A surface crowded with charges of both signs poses a chemical problem for a binder, which has to replace the water around those groups with suitable partners. This site combined such a surface with exposed backbone and a helix bearing a tryptophan. The target was a UPF0033 domain-containing protein from Alphaproteobacteria, possibly a single domain of it, and the binder was an antibody Fv. All structures and outcomes here were model-based predictions, and none was tested experimentally.

Target sequence: MRDDVEDDADSWRADRTLDARGLACPLPVLKARKWLVTMSAGETLLVEATDPMAAIDIPHLCQQDCHRLVRQERSADPGRPLLRFLIERGATAQPV

Starting Fv: VH: QVQLVQSGAEVKKPGASVKLSCKASGYTFTDYYINWVRQAPGQGLEWIGRIKASKGIISYAQKFQGRATLTADESTSTAYMELSSLRSEDTAVYFCARGIGPNNSQIFGYWGQGTLVTVSS VL: DIQMTQSPSSLSASVGDRVTITCRASQSVDDQLNWYQQKPGKAPKLLIYAADNLESGVPSRFSGSGSGTDFTLTISSLQPEDFATYYCQQGWSRFITFGQGTKVEIK

Here is the predicted structure of the unmutated complex.
Amino acid sequence: MRDDVEDDADSWRADRTLDARGLACPLPVLKARKWLVTMSAGETLLVEATDPMAAIDIPHLCQQDCHRLVRQERSADPGRPLLRFLIERGATAQPV
Amino acid sequence: QVQLVQSGAEVKKPGASVKLSCKASGYTFTDYYINWVRQAPGQGLEWIGRIKASKGIISYAQKFQGRATLTADESTSTAYMELSSLRSEDTAVYFCARGIGPNNSQIFGYWGQGTLVTVSS
Amino acid sequence: DIQMTQSPSSLSASVGDRVTITCRASQSVDDQLNWYQQKPGKAPKLLIYAADNLESGVPSRFSGSGSGTDFTLTISSLQPEDFATYYCQQGWSRFITFGQGTKVEIK
Repeated sequence: MRDDVEDDADSWRADRTLDARGLACPLPVLKARKWLVTMSAGETLLVEATDPMAAIDIPHLCQQDCHRLVRQERSADPGRPLLRFLIERGATAQPV
Repeated sequence: QVQLVQSGAEVKKPGASVKLSCKASGYTFTDYYINWVRQAPGQGLEWIGRIKASKGIISYAQKFQGRATLTADESTSTAYMELSSLRSEDTAVYFCARGIGPNNSQIFGYWGQGTLVTVSS
Repeated sequence: DIQMTQSPSSLSASVGDRVTITCRASQSVDDQLNWYQQKPGKAPKLLIYAADNLESGVPSRFSGSGSGTDFTLTISSLQPEDFATYYCQQGWSRFITFGQGTKVEIK
């Protein structure tokens, strides 16, 4: 599993990156929500996480706050659990 | 090698406009924001705004909203900043800057050499 | 807008001194705090990004720390080439702001 190779550079380009690796639920989703509020509509955020709960929480955040989940990937290497989410900031984000 | 080369010094009168350029090379121009930052003589750094050419995403500092206009020409890899209704306090060196990577647009790793704009009668 | 306040505004120090500059944000900026060095007549140069990451090519005597609202730039052993003005900058908000700067002079 290559986590910084050329394929990742093109496929995962974003305006900002939130490194949430090593953070436990609910910190990845709470931080992602806070970061998205500070961004302009149409800007993209790459979230990197290792807690498997992010695979539930981040898509739910996008649905709740009307952001677009452009891409999601889980590392194929079970020894290197990495989750990536590419999120496009929606026009009208609403906190719950 | 990333380079940002800015246009030459300008002398303007109050009330005029100025349009500065920042020509980018060594990277895919449309993948990155160009930020504009100015510095009045003996003063600190002041962010003006930024533009991402490929998406037309533009942000301005509140102070410059309505006076600054950011544009970009993808065919020449050149960003422009126009400032209207110039006053003497607009005398400054104007820099363009780019993020260290496409995913770190808020971290200014590359800077142009700066353009001095002098506003005087 | 997020206001960034640096302390001190200026300082005098000798070569070899440990120098500490602080930066306070008016609200949390998470770890999105960058430090720049600027010498007269030159563009700023990135030193530290995201609070504590050393930019490539920057000497290891430079380090950053902090999160939230309080941040510190440290020069562990001041060198002659370190006399410059230092700026903090938050990248949290889409509205970027800088601290007012800290001038470091040779005693």

Residues were numbered sequentially along each chain, not by an antibody scheme, and binder residues are marked heavy or light. Each mutant was made from and compared with the parent, the best design up to that point.

Binding to the target was examined for heavy N103W, and the predicted result was a large loss relative to the parent. Heavy Asn103 in CDR-H3 had paired its backbone with target Ala14 and Thr17, hydrogen bonded to both through its side chain, and packed on target Arg13 and Ala14. The mutant could not be placed reliably on the target. An indole was probably too bulky for a spot where the main chains came so close.

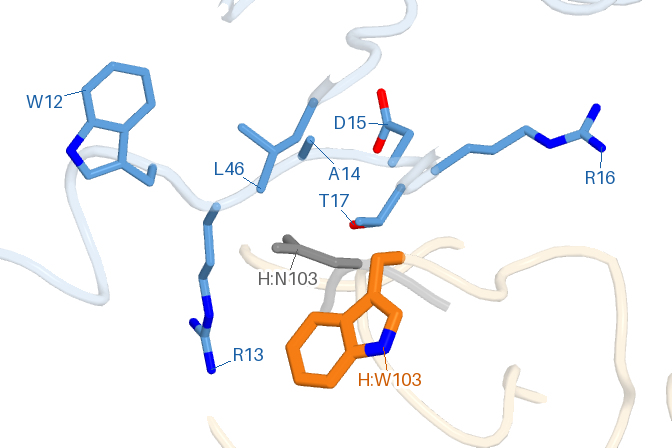
Heavy N103W near target Arg13, Ala14 and Thr17, with the old side chain gray, the new one orange and target residues blue. The close-ups each come from a single predicted structure, whose polar contacts are dashed; the text goes by what most predictions agree on, which may be fewer bonds.

The heavy Y33R mutation hurt predicted binding badly. In CDR-H1, heavy Tyr33 had rested against target Asp15 and Glu43 and hydrogen bonded to the latter. Arginine might seem a natural partner for these acids, but no dependable complex emerged. The flat ring may have mattered more than added charge, especially as heavy Lys52 and heavy Arg50 already paired with those carboxylates.

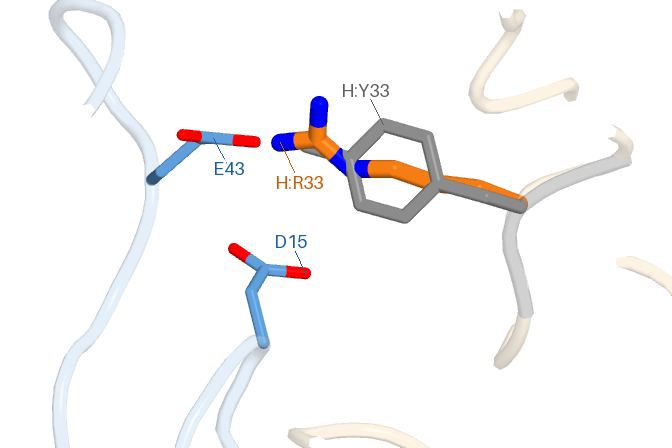
Heavy Y33R overlaid on the parent's pose, with target Asp15 and Glu43.

The mutation light W92T was made, and the outcome for modelled binding was a steep decline. Light Trp92 in CDR-L3 had lain against Lys34, Trp35 and Thr38 of the target helix, while its backbone hydrogen bonded to target Arg16 and Thr38. With threonine the binding mode became uncertain. A short, polar, beta-branched side chain probably covered too little of the helix.

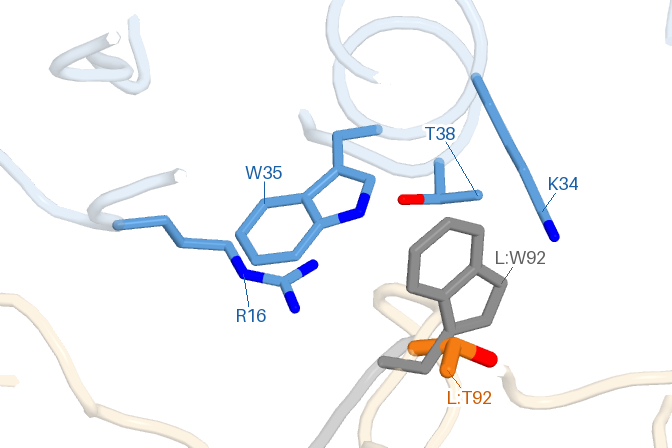
Light W92T beside target Arg16, Lys34, Trp35 and Thr38.

Heavy I57A lowered predicted binding sharply. Heavy Ile57 in CDR-H2 had packed on target Gly42 and Glu43, and trimming it to a methyl group left no well-defined pose. Glycine leaves the target backbone open to close approach, and alanine presumably lacked the reach to cover it.

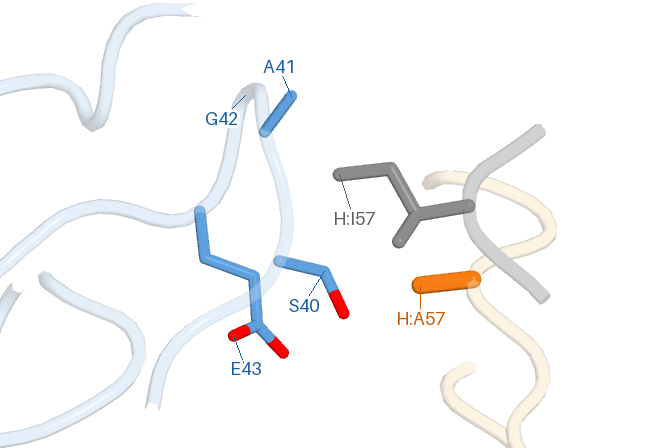
Heavy I57A with target Ser40, Ala41, Gly42 and Glu43.

For heavy D31E, the computed result was a loss of binding relative to the parent. Heavy Asp31 in CDR-H1 had formed a salt bridge with target Arg13. Glutamate still touched that arginine but lost the bridge, and the backbone-to-backbone hydrogen bond between heavy Ser105 and target Asp15 also disappeared. The charge was unchanged, so the extra methylene probably misplaced the carboxylate.

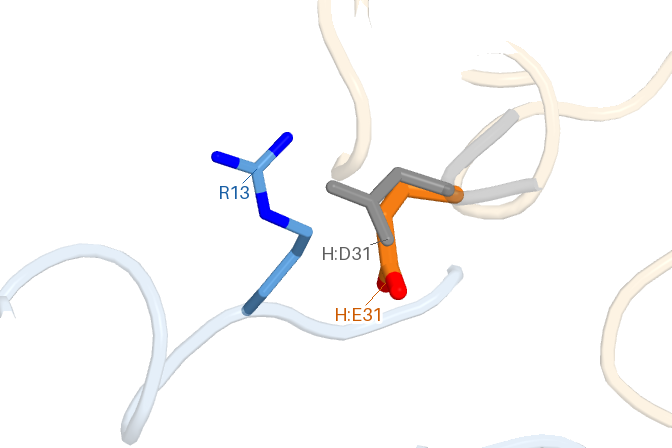
Heavy D31E next to target Arg13.

The heavy N103K mutation greatly weakened predicted binding. The asparagine's hydrogen bonds to target Ala14 and Thr17 gave way to a complex too uncertain to interpret. Like tryptophan, lysine may have been too large for this close approach, and it also brought positive charge toward target Arg13 and Arg16.

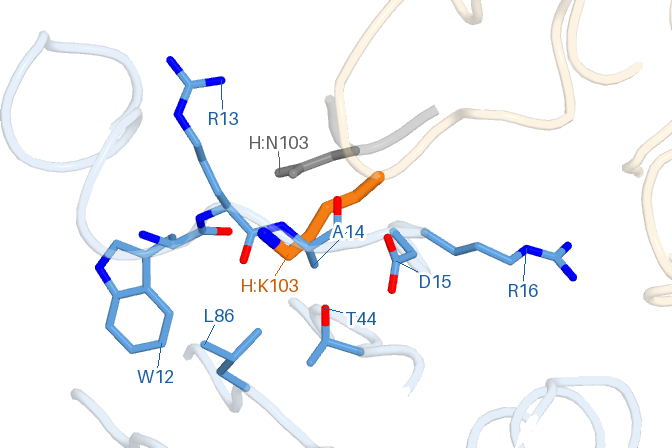
Heavy N103K superimposed on the parent's pose, among target Arg13, Ala14, Asp15 and Arg16.

Heavy P102R + light D30S was tried, and the predicted outcome was a severe decline in binding. Heavy Pro102 in CDR-H3 had packed on target Arg13, while light Asp30 in CDR-L1 had made a salt bridge with target Lys31 and a hydrogen bond to target Trp35. The mutant had no trustworthy pose. Setting arginine against arginine, loosening the loop or removing the acid could each have contributed, but the mutations were not separated.

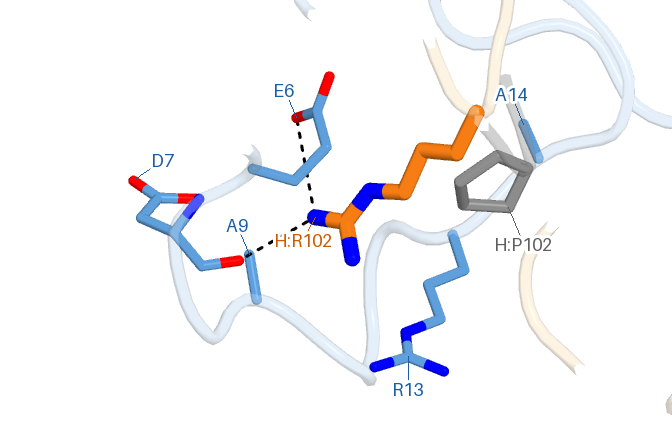
The heavy P102R mutation, with target Glu6, Asp7, Arg13 and Ala14.

Here heavy Y33F raised predicted binding, and the mutant became the parent. Phenylalanine kept the packing on target Asp15 and Glu43 while giving up the hydroxyl's hydrogen bond, which suggested that the ring was the useful part of tyrosine.

The pose also shifted. Heavy Lys55 gained a salt bridge with target Glu88, and heavy Arg50 gained a hydrogen bond to target Ser40, though it moved near the like-charged target Arg16. Heavy Ile57 left target Glu43, and hydrogen bonds were lost between light Asp30 and target Trp35 and between light Gln32 and target Arg16. The benefit may have come from this overall resettling.

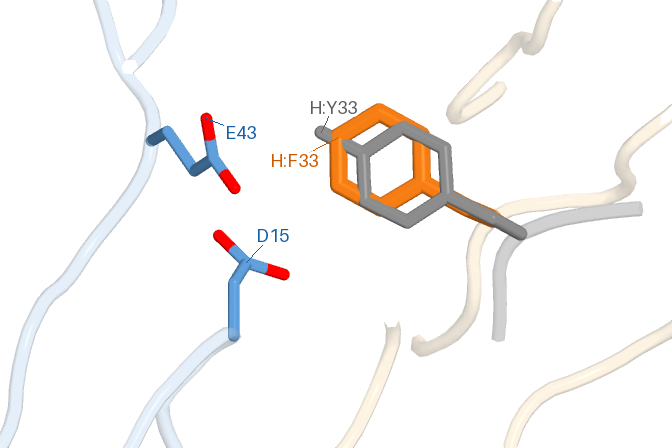
Heavy Y33F against target Asp15 and Glu43.

Binding was examined for heavy G101V + light G91S, and the prediction was a major loss relative to the new parent. Heavy Gly101 in CDR-H3 had only grazed target Asp3, and light Gly91 in CDR-L3 had hydrogen bonded through its backbone to target Arg16. No convincing complex was obtained. Glycine permits tight spacing and backbone angles that other residues resist, so either mutation might have distorted its loop.

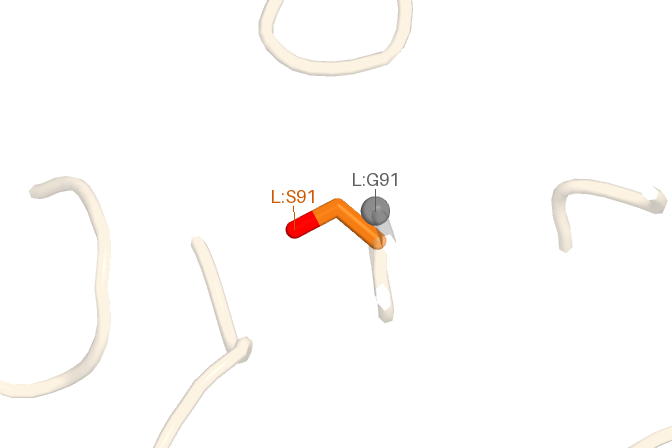
The light G91S mutation laid over the parent's pose, with no target residue near enough to be drawn.

The heavy G101H + light W92T pair was very damaging to modelled binding. In this parent, light Trp92 packed along the target helix and made backbone hydrogen bonds to target Arg16, Trp35 and Thr38, whereas heavy Gly101 hardly met the target. The mutant's placement was unresolved. Since light W92T alone had been as harmful in the starting design, little could be learned about the histidine.

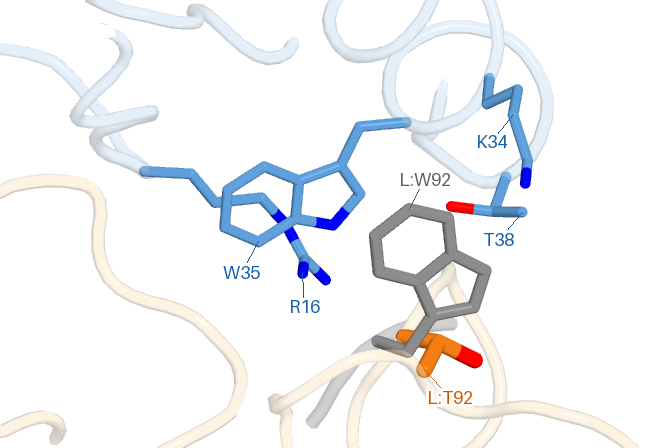
Light W92T overlaid on the parent's pose, with target Arg16, Lys34, Trp35 and Thr38.

The mutation heavy G109A was introduced, and the outcome was a large decline in expected binding. Heavy Gly109, near the end of CDR-H3, had merely brushed target Arg2, yet adding a methyl group left the pose in doubt. The contacts did not explain this, although an effect on loop shape was possible.

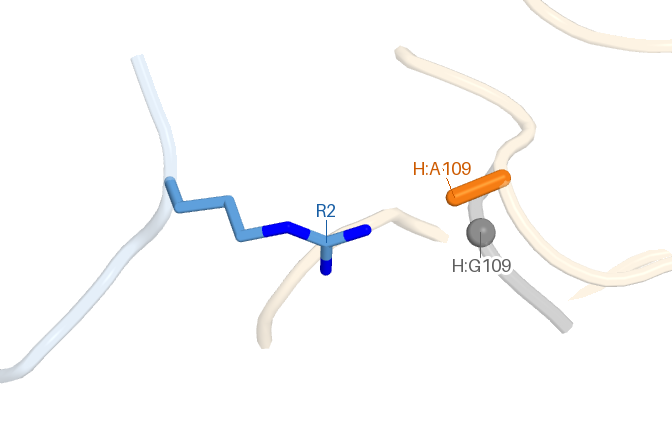
Heavy G109A near target Arg2.

Heavy R50L lowered computed binding drastically. Heavy Arg50 in CDR-H2 had formed a salt bridge with target Glu43 and a hydrogen bond to target Ser40, at the price of sitting near target Arg16. Leucine removed the like charge but could supply neither bond, and no reliable complex remained. The polar partnerships apparently outweighed any repulsion.

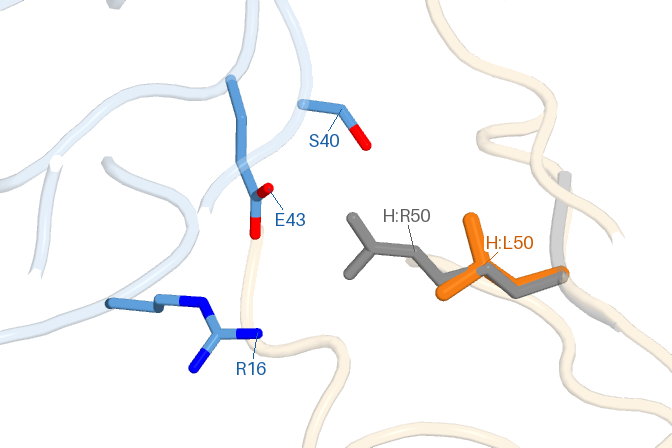
Heavy R50L superimposed on the parent's pose, with target Arg16, Ser40 and Glu43.

For heavy G101R + light Q32I, the predicted result was a substantial loss of binding. Heavy Gly101 had been at the fringe near target Asp3, and light Gln32 in CDR-L1 had packed on target Trp35. Arginine could in principle have paired with the acid and isoleucine with the indole, but the mutant found no credible pose. Every replacement of heavy Gly101 had come with another mutation, so its own role stayed unclear.

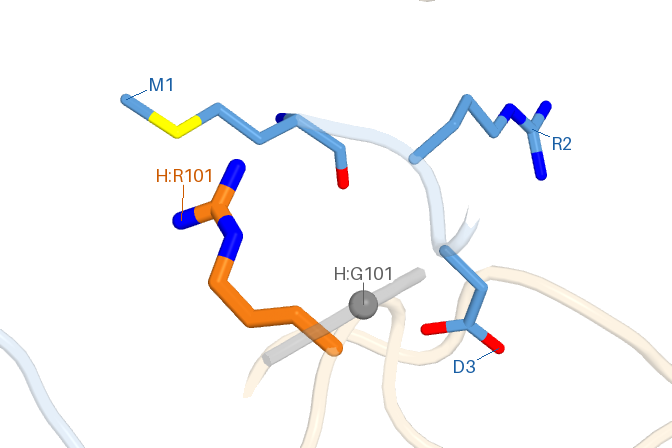
Heavy G101R laid over the parent's pose, beside target Met1, Arg2 and Asp3.

The heavy N103T mutation hurt predicted binding. Threonine preserved the backbone pairing with target Ala14 and Thr17 and packed on Ala14, but it lost the asparagine side chain's hydrogen bond to the Ala14 backbone. The setback was milder than with tryptophan or lysine, consistent with limited room. Branching next to the main chain may still have been awkward there.

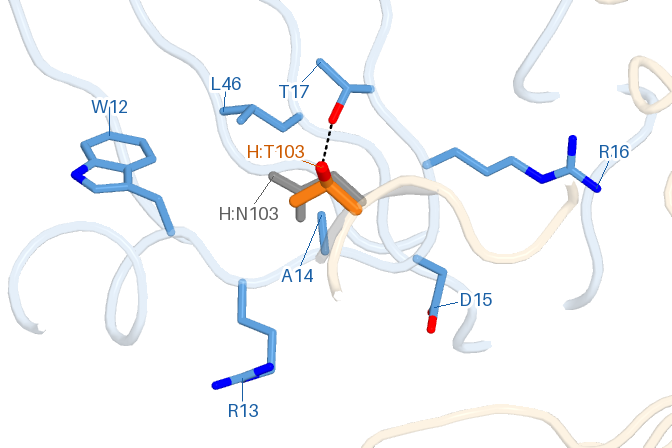
Heavy N103T alongside target Arg13, Ala14 and Thr17.

The mutation light W92L was made, and the modelled outcome was improved binding, so this mutant became the parent. Leucine kept the packing on target Trp35 and Thr38 and the backbone hydrogen bonds to target Arg16 and Thr38. It gave up the packing on target Lys34 and the backbone bond to Trp35.

Light Ser28 now hydrogen bonded to target Lys34, heavy Asn103 regained a side-chain bond to target Thr17, and heavy Arg50 no longer crowded target Arg16. Leucine seemed to provide the nonpolar cover that threonine lacked while leaving the lysine free for a polar partner.

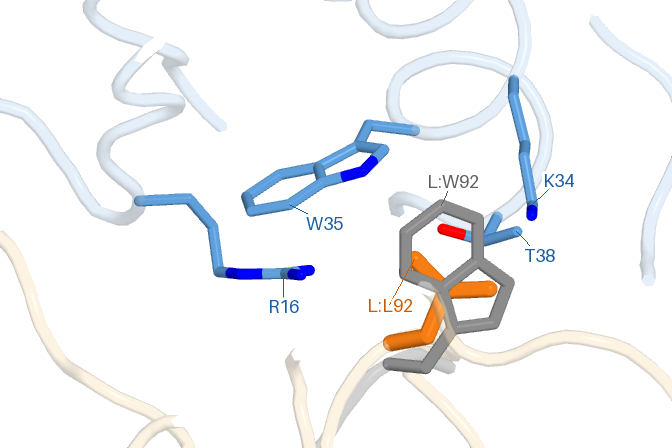
Light W92L with target Arg16, Lys34, Trp35 and Thr38.

Together, heavy Y32P + heavy N103G raised predicted binding, and both were carried into the next parent. Heavy Tyr32 in CDR-H1 had only skimmed target Arg13, and proline made no lasting target contact. Heavy Gly103 shed the asparagine's side-chain contacts but kept the backbone pairing with target Ala14 and Thr17, while heavy Asn104 gained a backbone-to-backbone hydrogen bond with target Asp15. Glycine may have let CDR-H3 settle closer, or proline may have stiffened CDR-H1. Neither was tried alone, so the credit belonged to the pair.

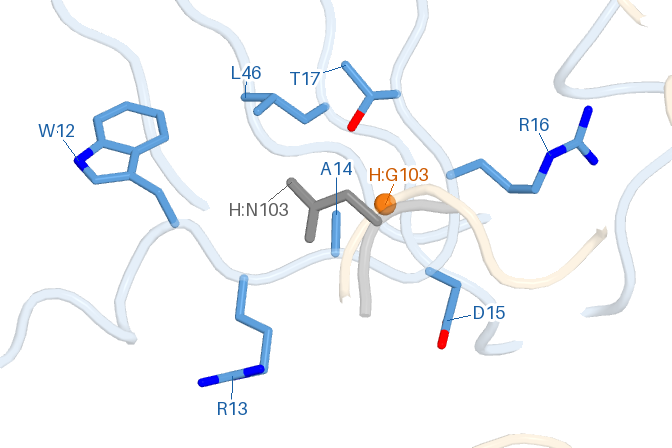
The heavy N103G mutation, with target Ala14, Asp15 and Thr17.

Binding was examined for light D30K + light L92M, and the predicted result was a large loss relative to the parent. By then light Asp30 formed salt bridges with target Lys31 and Lys34 and a hydrogen bond to target Trp35, on which light Leu92 packed. The mutant could not be positioned with any certainty. Reversing the charge beside those lysines was the likelier cause, though a cost from the more flexible methionine could not be excluded.

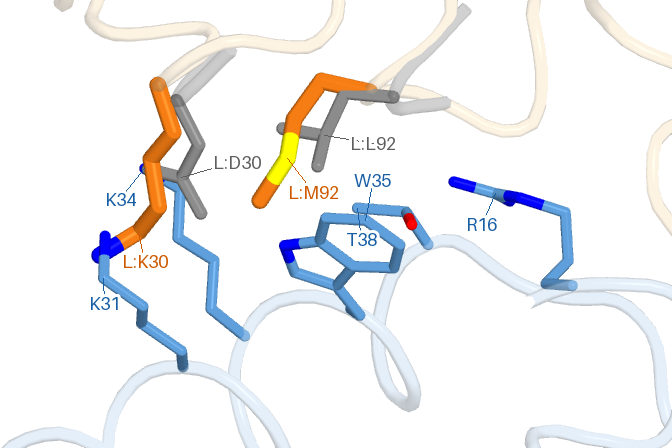
Light D30K + light L92M overlaid on the parent's pose, near target Lys31, Lys34, Trp35 and Thr38.

The best design overall carried heavy Y32P + heavy Y33F + heavy N103G + light W92L. Its predicted binding was far better than that of the starting Fv, and its interface was modelled with confidence.

Final Fv: VH: QVQLVQSGAEVKKPGASVKLSCKASGYTFTDPFINWVRQAPGQGLEWIGRIKASKGIISYAQKFQGRATLTADESTSTAYMELSSLRSEDTAVYFCARGIGPGNSQIFGYWGQGTLVTVSS VL: DIQMTQSPSSLSASVGDRVTITCRASQSVDDQLNWYQQKPGKAPKLLIYAADNLESGVPSRFSGSGSGTDFTLTISSLQPEDFATYYCQQGLSRFITFGQGTKVEIK

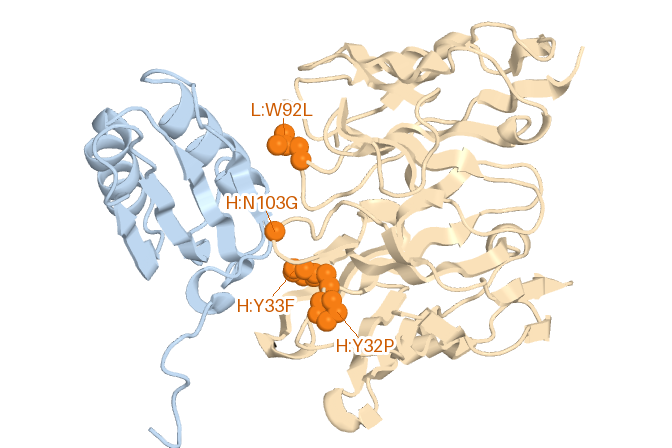
The whole final complex, with the target pale blue, the binder pale orange and the side chains that differ from the start as orange spheres.

For this target, the predictions favored backbone pairing between heavy residues 103 to 105 and target Ala14, Asp15 and Thr17, with little bulk at heavy 103, where glycine did best in company with heavy Pro32. Around target Asp15, Gly42 and Glu43, they favored a plain aromatic ring at heavy 33, a sizeable aliphatic side chain at heavy 57 and the positive charge of heavy Arg50, with heavy Lys52 retained opposite Asp15. Along the target helix, they favored a medium-sized hydrophobe, leucine, at light 92 and, on evidence from paired mutations only, an acid at light 30 facing the lysines.

The predictions argued against large or branched side chains at heavy 103, arginine at heavy 33, leucine at heavy 50, alanine at heavy 57, threonine at light 92 and lengthening heavy Asp31. They also favored keeping heavy Gly109 and, less certainly, heavy Gly101 and light Gly91, since slight contact with the target was no guarantee that a position could be changed freely.